How a two-helix minibinder meets a DUF2490 domain-containing protein, one substitution at a time

The target is a DUF2490 domain-containing protein, and this is the sequence used, which may be one domain of it: MKKLIIMTLFVFTCLVAKAQKADQFNSWWYYSGKYRLTEKFNIQTLYSWSRHDFIKKWQQSKLRLGASYDYLKNISFGAGYEWVVLFPYGAHPVPEKRTEHRIYEQFSIKSKIKTVSVSYGMLLEHRIMENRTRHRLRLIFGAKMPIIRSKEGETKLGVSFFNQVFLDIDKYANGNHFRQNRVYGAFDIPINKALTTSLGYMNQYIIINDNRIENDHTLMVGFFHKLDLRKKD
The binder is a 77-residue minibinder, and it starts out as: EKEELKELKIIKKALKLIKRILKLLLKQLKKRSKKNKDDGSPNYFKRFLEFQLKFINLMLDKFEKDLKKEKKKEKKQ

Predicted structure:
Amino acid sequence: MKKLIIMTLFVFTCLVAKAQKADQFNSWWYYSGKYRLTEKFNIQTLYSWSRHDFIKKWQQSKLRLGASYDYLKNISFGAGYEWVVLFPYGAHPVPEKRTEHRIYEQFSIKSKIKTVSVSYGMLLEHRIMENRTRHRLRLIFGAKMPIIRSKEGETKLGVSFFNQVFLDIDKYANGNHFRQNRVYGAFDIPINKALTTSLGYMNQYIIINDNRIENDHTLMVGFFHKLDLRKKD
Amino acid sequence: EKEELKELKIIKKALKLIKRILKLLLKQLKKRSKKNKDDGSPNYFKRFLEFQLKFINLMLDKFEKDLKKEKKKEKKQ
Repeated sequence: MKKLIIMTLFVFTCLVAKAQKADQFNSWWYYSGKYRLTEKFNIQTLYSWSRHDFIKKWQQSKLRLGASYDYLKNISFGAGYEWVVLFPYGAHPVPEKRTEHRIYEQFSIKSKIKTVSVSYGMLLEHRIMENRTRHRLRLIFGAKMPIIRSKEGETKLGVSFFNQVFLDIDKYANGNHFRQNRVYGAFDIPINKALTTSLGYMNQYIIINDNRIENDHTLMVGFFHKLDLRKKD
Repeated sequence: EKEELKELKIIKKALKLIKRILKLLLKQLKKRSKKNKDDGSPNYFKRFLEFQLKFINLMLDKFEKDLKKEKKKEKKQ
């Protein structure tokens, strides 16, 4: 039953990839760090480098610095800041790049059902743009499972799935709050206790405005870095 | 024991909130679908929301059972 859950999510990701007409094929290269400073307190970092037309053109650069607090075993809060530079897609000359500053607050829960780790999160973003500030809620569902383990029980290969639903709090003229959806599936390859690499696919469905929709197929290459800094105390 | 009971209550409330938001979103998308056949979402999205709602219900049932077990243990202690 539990393997059925993750297998269903993985098949769904493949079906999404096959069924969605692509407007772009692009790639995201990202580093995600989590640095444990105390029993309950972590620093969160992220750098992502996103490219249009696979690797030919800038799409986005993002820096994140934040913190999380493990309130209870399976409940955490987070907050932080992101600096985002976006490059619109198009022929040369391209439209101007845009800069956003984002302040976010995050709440997440996790649960484990046998070998499947499941999470639900809410992330509230305050997007500060040149001409306006907008507020966005993300609903984040995640699942991951080891598929190959050593005899000692260490994961050698895993799979992960994420979905993010983007809801604008400030409605548009048509009353629509839904703006974006992401479906992500990947293989996760632990390199050592501190570093895991990830190779996957993400579909992004983006409502640019009331009449324009962008649907992207994205190669995802990630590096997840975990450090335990508590022992220096 | 007491901390586990507190955690289960909070998780249950959080899942109910997420469920409510997803239900409202699904209702909005179905309403738009009736008006113009294009609801402004991916073709798989409504089905996936329905799957998530079913999955959350299963999790809530599990946590409700766990919560009852913890309350029984607390009363006997």
All the structures here are computed models, and whether a substitution strengthens, weakens or preserves binding is also a computed judgment, not a measurement.

Claim: the p.Ile11Ser variant binds better than the parent, meaning the best design so far, which here is the starting one. Agree or disagree? Agree, it is predicted to bind better, and it becomes the new parent. Residue 11 is on the binder's first helix, where Ile11 packs against the target's Ile75 and Ile109. Ser11 gives up both and hydrogen-bonds to the target's Asn74 instead. The binder also shifts: Ile10 gains the target's Leu72, Ile21 gains Met122 and Leu25 gains Phe178, while Glu3 loses Leu72 and Lys6 loses Tyr71. A small polar side chain probably suits this spot because a polar asparagine is within reach.

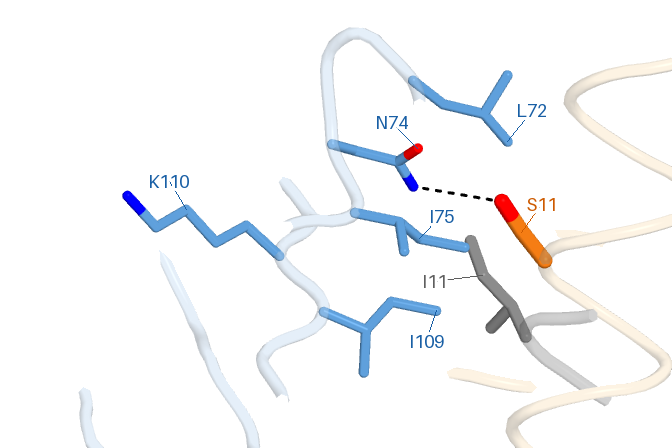
Close-up of p.Ile11Ser with the target's Leu72, Asn74, Ile75, Ile109 and Lys110; the old side chain is gray, the new one orange and the target's residues blue. The close-ups each come from a single predicted structure, whose polar contacts are dashed; the discussion ignores those that don't recur across predictions.

Thinking about p.Gln52Tyr together with p.Phe55Tyr, both on the second helix. Worth it? Probably not; binding is predicted to fall a long way, and the parent stays. In the parent, Gln52 hydrogen-bonds to the target's Tyr120 and Asn163 and to the backbone of Leu139, while Phe55 packs on Phe141. Neither new tyrosine can be placed with confidence, so the model doesn't show what replaces those contacts. The simplest inference is that tyrosine's bulk is a poor stand-in for glutamine's compact polar group, but the two changes came together and can't be judged separately.

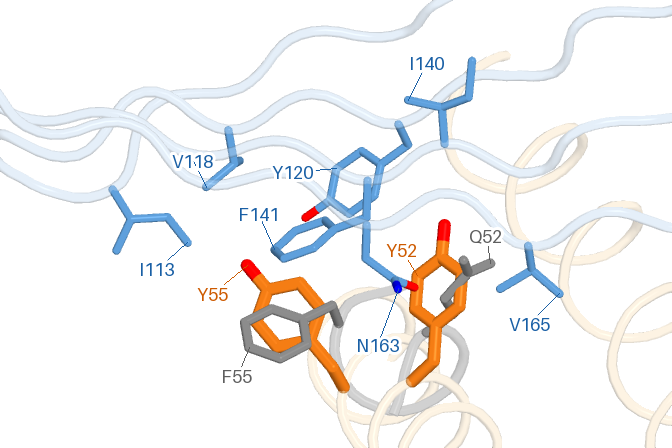
Close-up of p.Gln52Tyr and p.Phe55Tyr with the target's Ile113, Val118, Tyr120, Ile140, Phe141, Asn163 and Val165.

Does the variant with p.Leu25Gln and p.Phe45Tyr bind the target less well than the parent? Yes, less well, by prediction, so neither substitution is kept. Leu25, on the first helix, packs on the target's Leu167 and Phe178; Gln25 has only a faint contact with Leu167. Phe45, on the second helix, touches Val165, Phe178, Arg179, Gln180, Asn181 and Tyr205, and Tyr45 keeps only Phe178. Nearby, Tyr44 loses its hydrogen bond to Asn181. Putting polar groups where greasy ones were packed is a likely cause, though the pair doesn't say which change costs more.

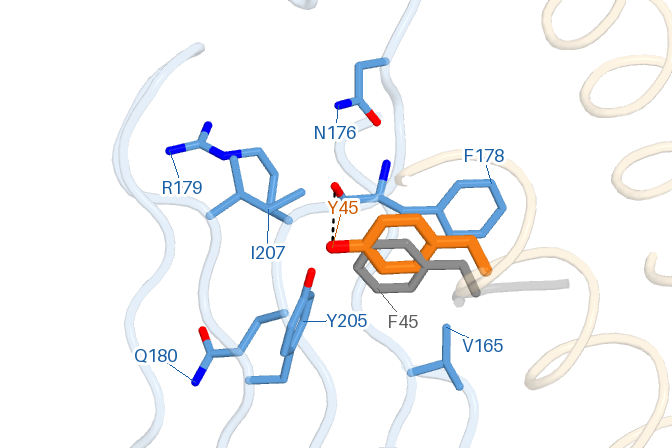
Close-up of p.Phe45Tyr with the target's Val165, Asn176, Phe178, Arg179, Gln180, Tyr205 and Ile207.

Would you kindly let me know whether p.Arg32Leu plus p.Phe55Met is predicted to improve on the parent? Yes, an improvement, and both substitutions carry forward. Arg32, at the end of the first helix, rests on the target's Asn176; Leu32 touches Asn176 and Gly175, in the same loop. On the second helix, Met55 keeps the contact with Phe141 that Phe55 had. Elsewhere, Glu4 gains a salt bridge with the target's Lys73, Met59 reaches Tyr120 and Phe63 reaches Asn74, while Phe48 loses Asn163. The added contacts may explain the gain, but it belongs to the pair, not to either change alone.

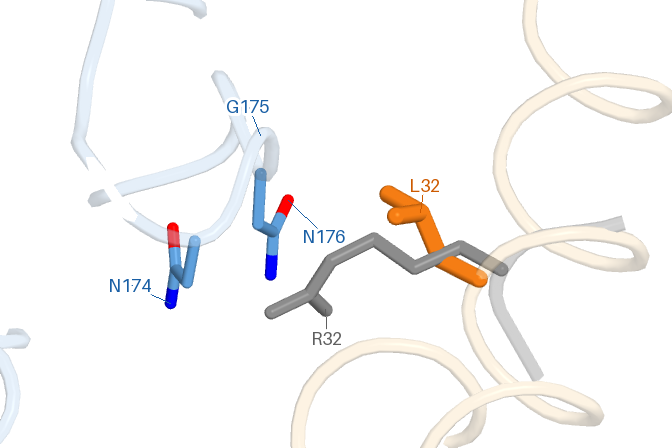
Close-up of p.Arg32Leu with the target's Asn174, Gly175 and Asn176.

Would p.Gln28Tyr and p.Ser41Gln leave the binder holding the target any differently from the parent? No, essentially no differently, according to the prediction, and the parent stays. Gln28, on the first helix, has no lasting contact with the target, whereas Tyr28 packs on Phe178 and hydrogen-bonds to the backbone of His177. At the start of the second helix, Ser41 touches Tyr205, and Gln41 swaps that for Ile207 and Ile213. Against these gains, Ile18 loses Phe107, Leu32 loses Gly175 and Met59 loses Lys110. The new contacts may simply be offset by the lost ones.

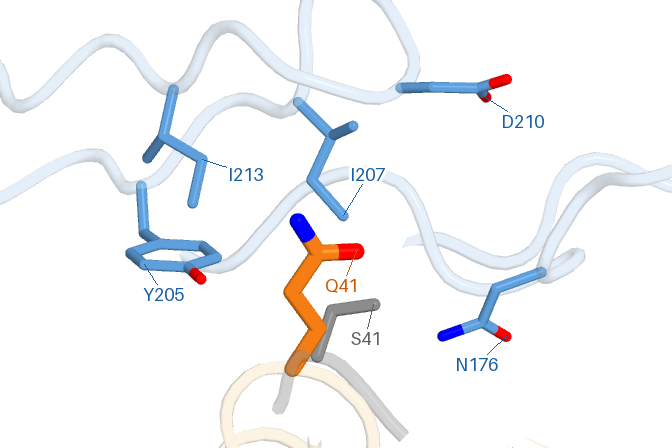
Close-up of p.Ser41Gln with the target's Asn176, Tyr205, Ile207, Asp210 and Ile213.

Claim: the p.Phe48Val variant is a better binder than the parent. Agree or disagree? Disagree; it is predicted to be about equal, and Phe48 stays. This second-helix residue packs on the target's Asn181 and Val183. The smaller Val48 keeps Asn181 and picks up Phe12 and Val165. Glu4 loses its salt bridge with Lys73 in this model, without any predicted penalty overall. Valine is still greasy, which may be enough here.

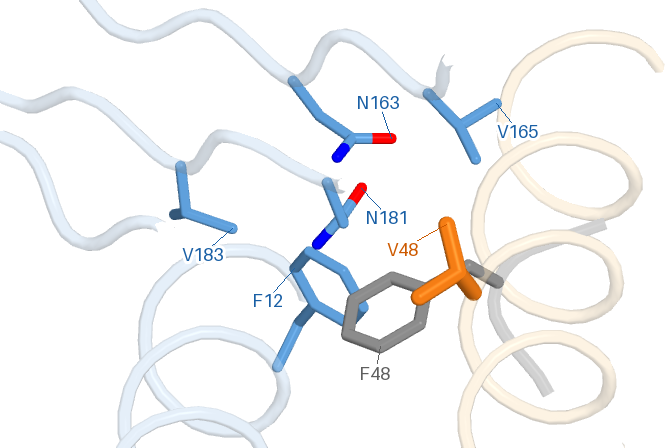
Close-up of p.Phe48Val with the target's Phe12, Asn163, Val165, Asn181 and Val183.

Thinking about p.Tyr44Trp and p.Leu49Ile for the second helix. Worth it? Probably not; a large drop in binding is predicted, and the parent is unchanged. Tyr44 hydrogen-bonds to the target's Asn181 and packs on it and on Tyr205, while Trp44 makes no steady contact at all. Leu49 packs on Val165 and Phe178, and Ile49 is left with a weak touch on Val165. Tryptophan's extra bulk may not fit where tyrosine did, but the changes came as a pair, so the blame can't be divided.

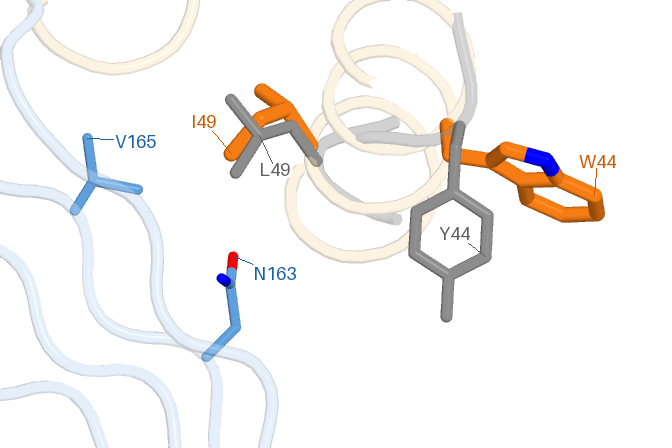
Close-up of p.Tyr44Trp and p.Leu49Ile, with the old binder laid onto the new pose and the target's Asn163 and Val165 shown.

Does the variant with p.Ser41Gln and p.Gln52His bind the target less well than the parent? No, just as well, by prediction, though with no gain to carry forward. Gln41 again trades the target's Tyr205 for Ile207 and Ile213. His52 keeps the hydrogen bonds to Tyr120 and Asn163, loses the one to the backbone of Leu139, and adds packing on Ile140 and Phe141. Histidine is also polar and able to hydrogen-bond, which probably lets it cover for glutamine. The Glu4 salt bridge goes missing here too, again with no predicted cost overall.

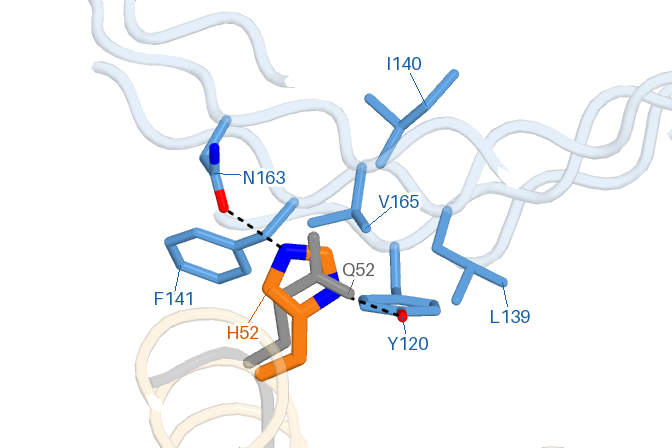
Close-up of p.Gln52His with the target's Tyr120, Leu139, Ile140, Phe141, Asn163 and Val165.

With respect to the target, is the p.Glu4Asp variant predicted to be an improvement on the parent? No, roughly equal, so Glu4 remains. Near the start of the first helix, Glu4 forms a salt bridge with the target's Lys73, and Asp4 forms the same one. Aspartate is shorter but has the same negative charge, which is likely why little changes. Two light contacts farther along, Ile18 with Phe107 and Leu32 with Gly175, disappear without a predicted effect.

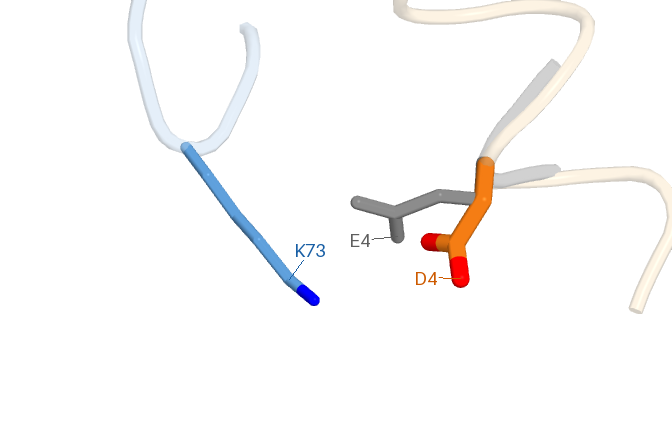
Close-up of p.Glu4Asp with the target's Lys73.

Would p.Leu25Ala and p.Phe51Leu leave the binder binding the target any differently from the parent? Yes, far more weakly, the prediction says, and both are dropped. Leu25 packs on the target's Leu167 and Phe178, and the smaller Ala25 keeps only Leu167. On the second helix, Phe51 packs on Phe141 and Phe161, and Leu51 has no steady contact. The whole binder shifts, and Tyr44 loses its hydrogen bond to Asn181. Both new side chains are smaller, so lost greasy contact is a reasonable explanation, shared between them.

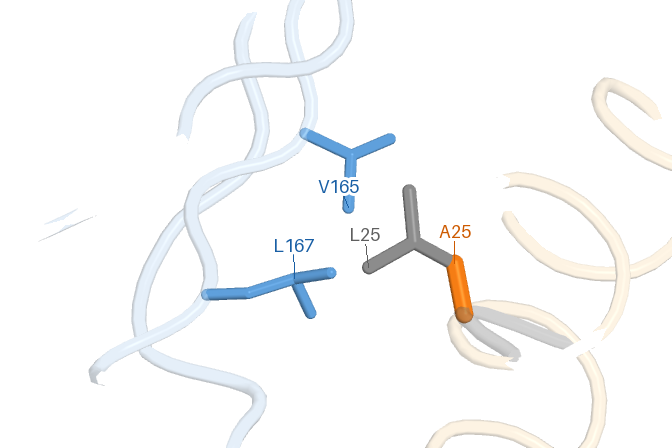
Close-up of p.Leu25Ala, with the old binder laid onto the new pose and the target's Val165 and Leu167 shown.

Claim: the p.Lys65Glu variant is a better binder than the parent. Agree or disagree? Disagree; it is expected to be about equal, and Lys65 stays. Near the end of the second helix, neither Lys65 nor Glu65 makes a steady contact with the target. Even a full reversal of charge seems to matter little this far from the interface.

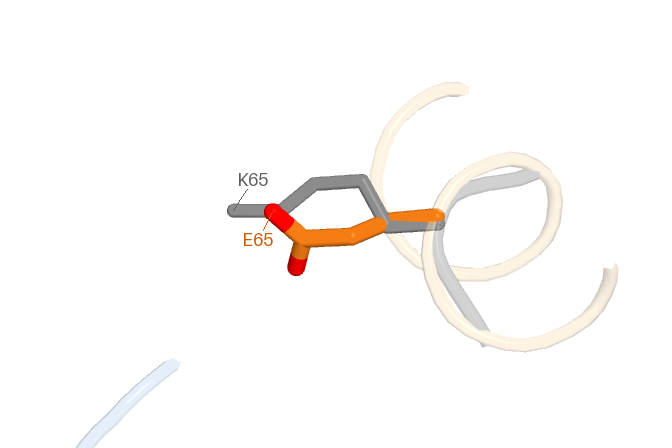
Close-up of p.Lys65Glu, where no target residue is close enough to be drawn.

Thinking about p.Tyr44Val for the binder. Worth it? Not for binding; no change is predicted, and the parent keeps its tyrosine. Val44 loses the hydrogen bond to the target's Asn181 but still packs on Tyr205, and Gln52 gains a hydrogen bond to the backbone of Asn163. So the Asn181 bond looks dispensable, and its loss alone is unlikely to explain the large drop predicted for p.Tyr44Trp with p.Leu49Ile.

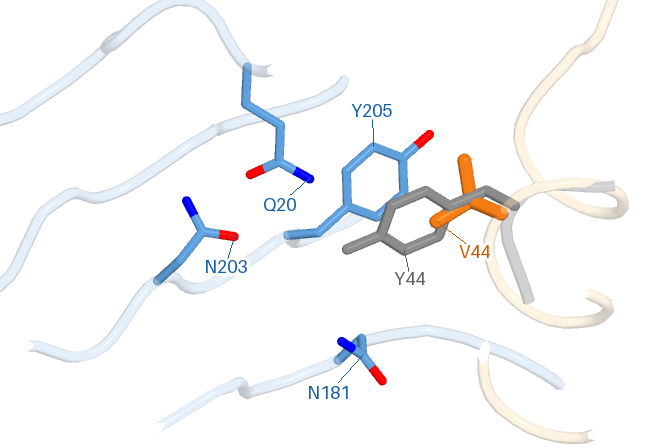
Close-up of p.Tyr44Val with the target's Gln20, Asn181, Asn203 and Tyr205.

Does the variant with p.Leu15Ile and p.Ile18Val bind the target less well than the parent? Yes, and by a wide margin in the prediction, so the parent stands. Both residues are on the first helix. Leu15 packs on the target's Ile109, and Ile15 has no steady contact. Ile18 packs on Phe107, Tyr120 and Met122, while Val18 touches only Ile109. Every side chain involved is greasy, so shape and size probably matter here as well as polarity, though the two positions can't be separated.

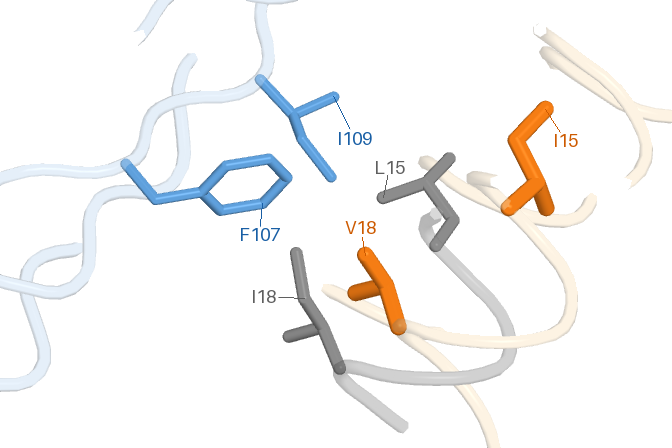
Close-up of p.Leu15Ile and p.Ile18Val, with the old binder laid onto the new pose and the target's Phe107 and Ile109 shown.

Would you kindly let me know whether p.Phe48Leu is predicted to be an improvement on the parent? No, roughly equal, and Phe48 is retained. Leu48 keeps the target's Asn181, loses Val183 and gains Val165. Around it, Phe45 picks up Val165 but drops Asn181, and Leu49 lets go of Val165. As with valine, a smaller greasy side chain seems to serve about as well.

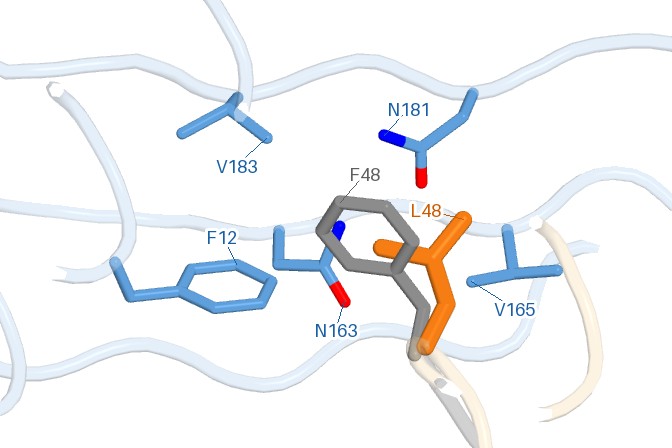
Close-up of p.Phe48Leu with the target's Phe12, Asn163, Val165, Asn181 and Val183.

Would p.Phe48Ala leave the binder binding the target any differently from the parent? No, essentially no differently, by prediction, and the parent is unchanged. Ala48 only grazes the target's Phe12, Asn163, Val165 and Asn181, where Phe48 packs on Asn181 and Val183. Phe51 gains Asn163, while Phe63 loses Asn74. Since even alanine is tolerated, the large ring at 48 probably contributes little.

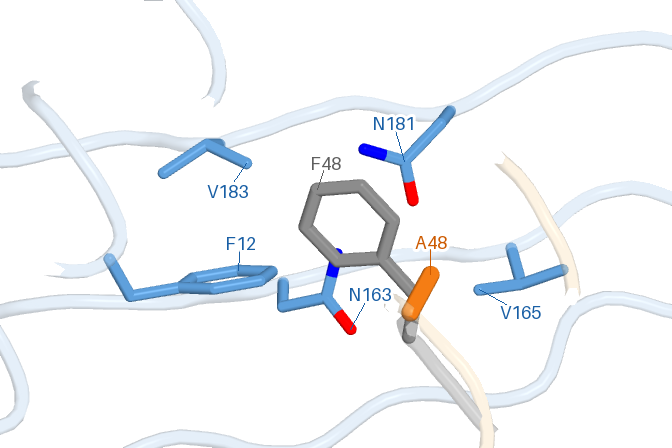
Close-up of p.Phe48Ala with the target's Phe12, Asn163, Val165, Asn181 and Val183.

Claim: the variant with p.Ser11Gly and p.Leu15Phe is a better binder than the parent. Agree or disagree? Disagree; it is predicted to bind far worse, and neither change is kept. Gly11 has no side chain to hydrogen-bond with the target's Asn74, and only brushes Tyr71 and Leu72. Leu15 loses its packing on Ile109 when it becomes Phe15, which just grazes Ile75. The Glu4 salt bridge is lost as well. Phenylalanine may be too large for leucine's place, but the glycine could share the blame.

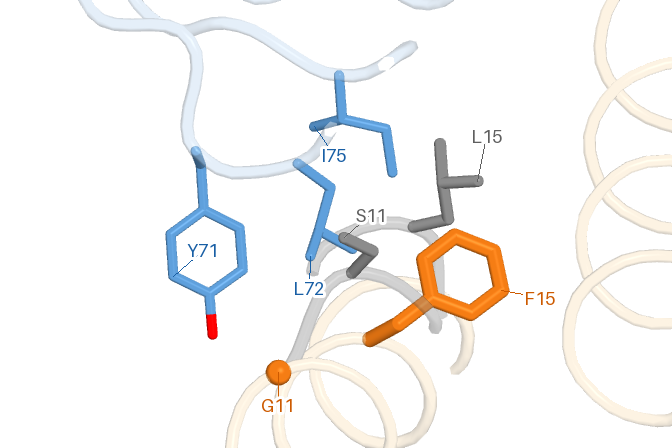
Close-up of p.Ser11Gly and p.Leu15Phe, with the old binder laid onto the new pose and the target's Tyr71, Leu72 and Ile75 shown.

Thinking about p.Leu22Lys on the first helix and p.Ile56Asp on the second. Worth it? Probably not; binding is predicted to fall sharply, and the parent stays. Leu22 packs on the target's Leu139, and Ile56 packs on Tyr120. Neither Lys22 nor Asp56 can be placed with confidence. Putting charges where greasy side chains were packed is the likely problem, though the share due to each is unknown.

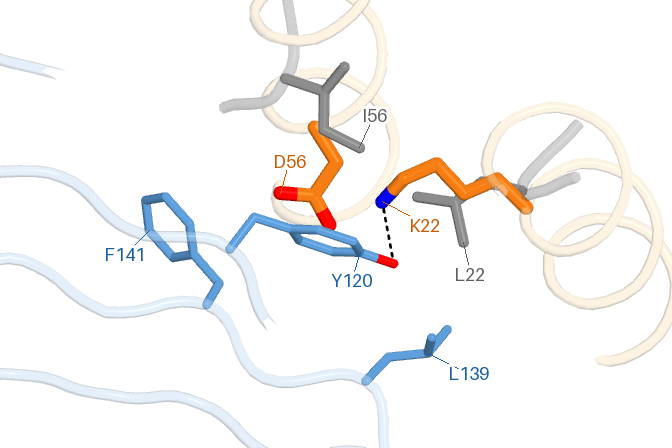
Close-up of p.Leu22Lys and p.Ile56Asp with the target's Tyr120, Leu139 and Phe141.

The best design overall is therefore the start plus p.Ile11Ser, p.Arg32Leu and p.Phe55Met, and it is predicted to bind far better than the start. Its sequence is: EKEELKELKISKKALKLIKRILKLLLKQLKKLSKKNKDDGSPNYFKRFLEFQLKMINLMLDKFEKDLKKEKKKEKKQ

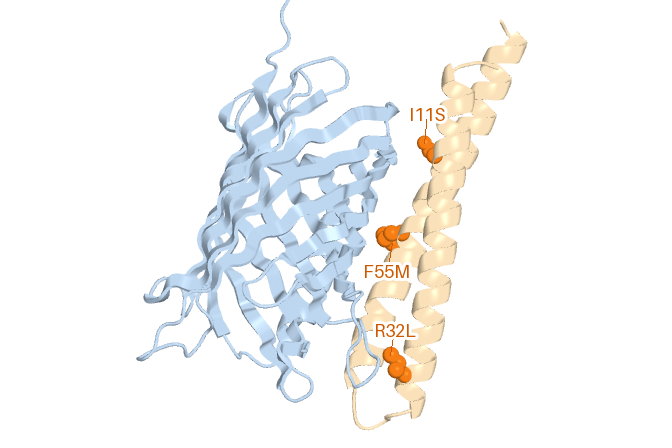
The whole final complex, with the target pale blue, the binder pale orange and the side chains that differ from the start shown as orange spheres.

What does this target want from a binder? The predictions favor two helices that each lay a greasy stripe across its strands. On the first helix, that means Leu15 on the target's Ile109, Ile18 on Phe107, Tyr120 and Met122, Leu22 on Leu139, and Leu25 on Leu167 and Phe178. On the second, it means Phe45 around Phe178 and Tyr205, Leu49 on Val165 and Phe178, Phe51 on Phe141 and Phe161, and Ile56 on Tyr120. Changes at these positions, always made in pairs, came with predicted losses, so keep the side chains greasy and close to their present shape, and avoid polar or charged replacements.

A few places call for something else. Position 11 favors a small polar serine near Asn74. Position 52 favors a side chain that can hydrogen-bond to Tyr120 and Asn163, with glutamine or histidine predicted to serve and tyrosine doubtful. Leucine at 32 and methionine at 55 are favored as a pair.

Other positions leave room to change. Position 48 accepts phenylalanine, leucine, valine or alanine, position 44 accepts valine, position 41 accepts glutamine, and position 65 accepts either charge, all with little predicted effect. The salt bridge from Glu4 to Lys73 looks helpful at most, since models without it can be predicted to bind equally well.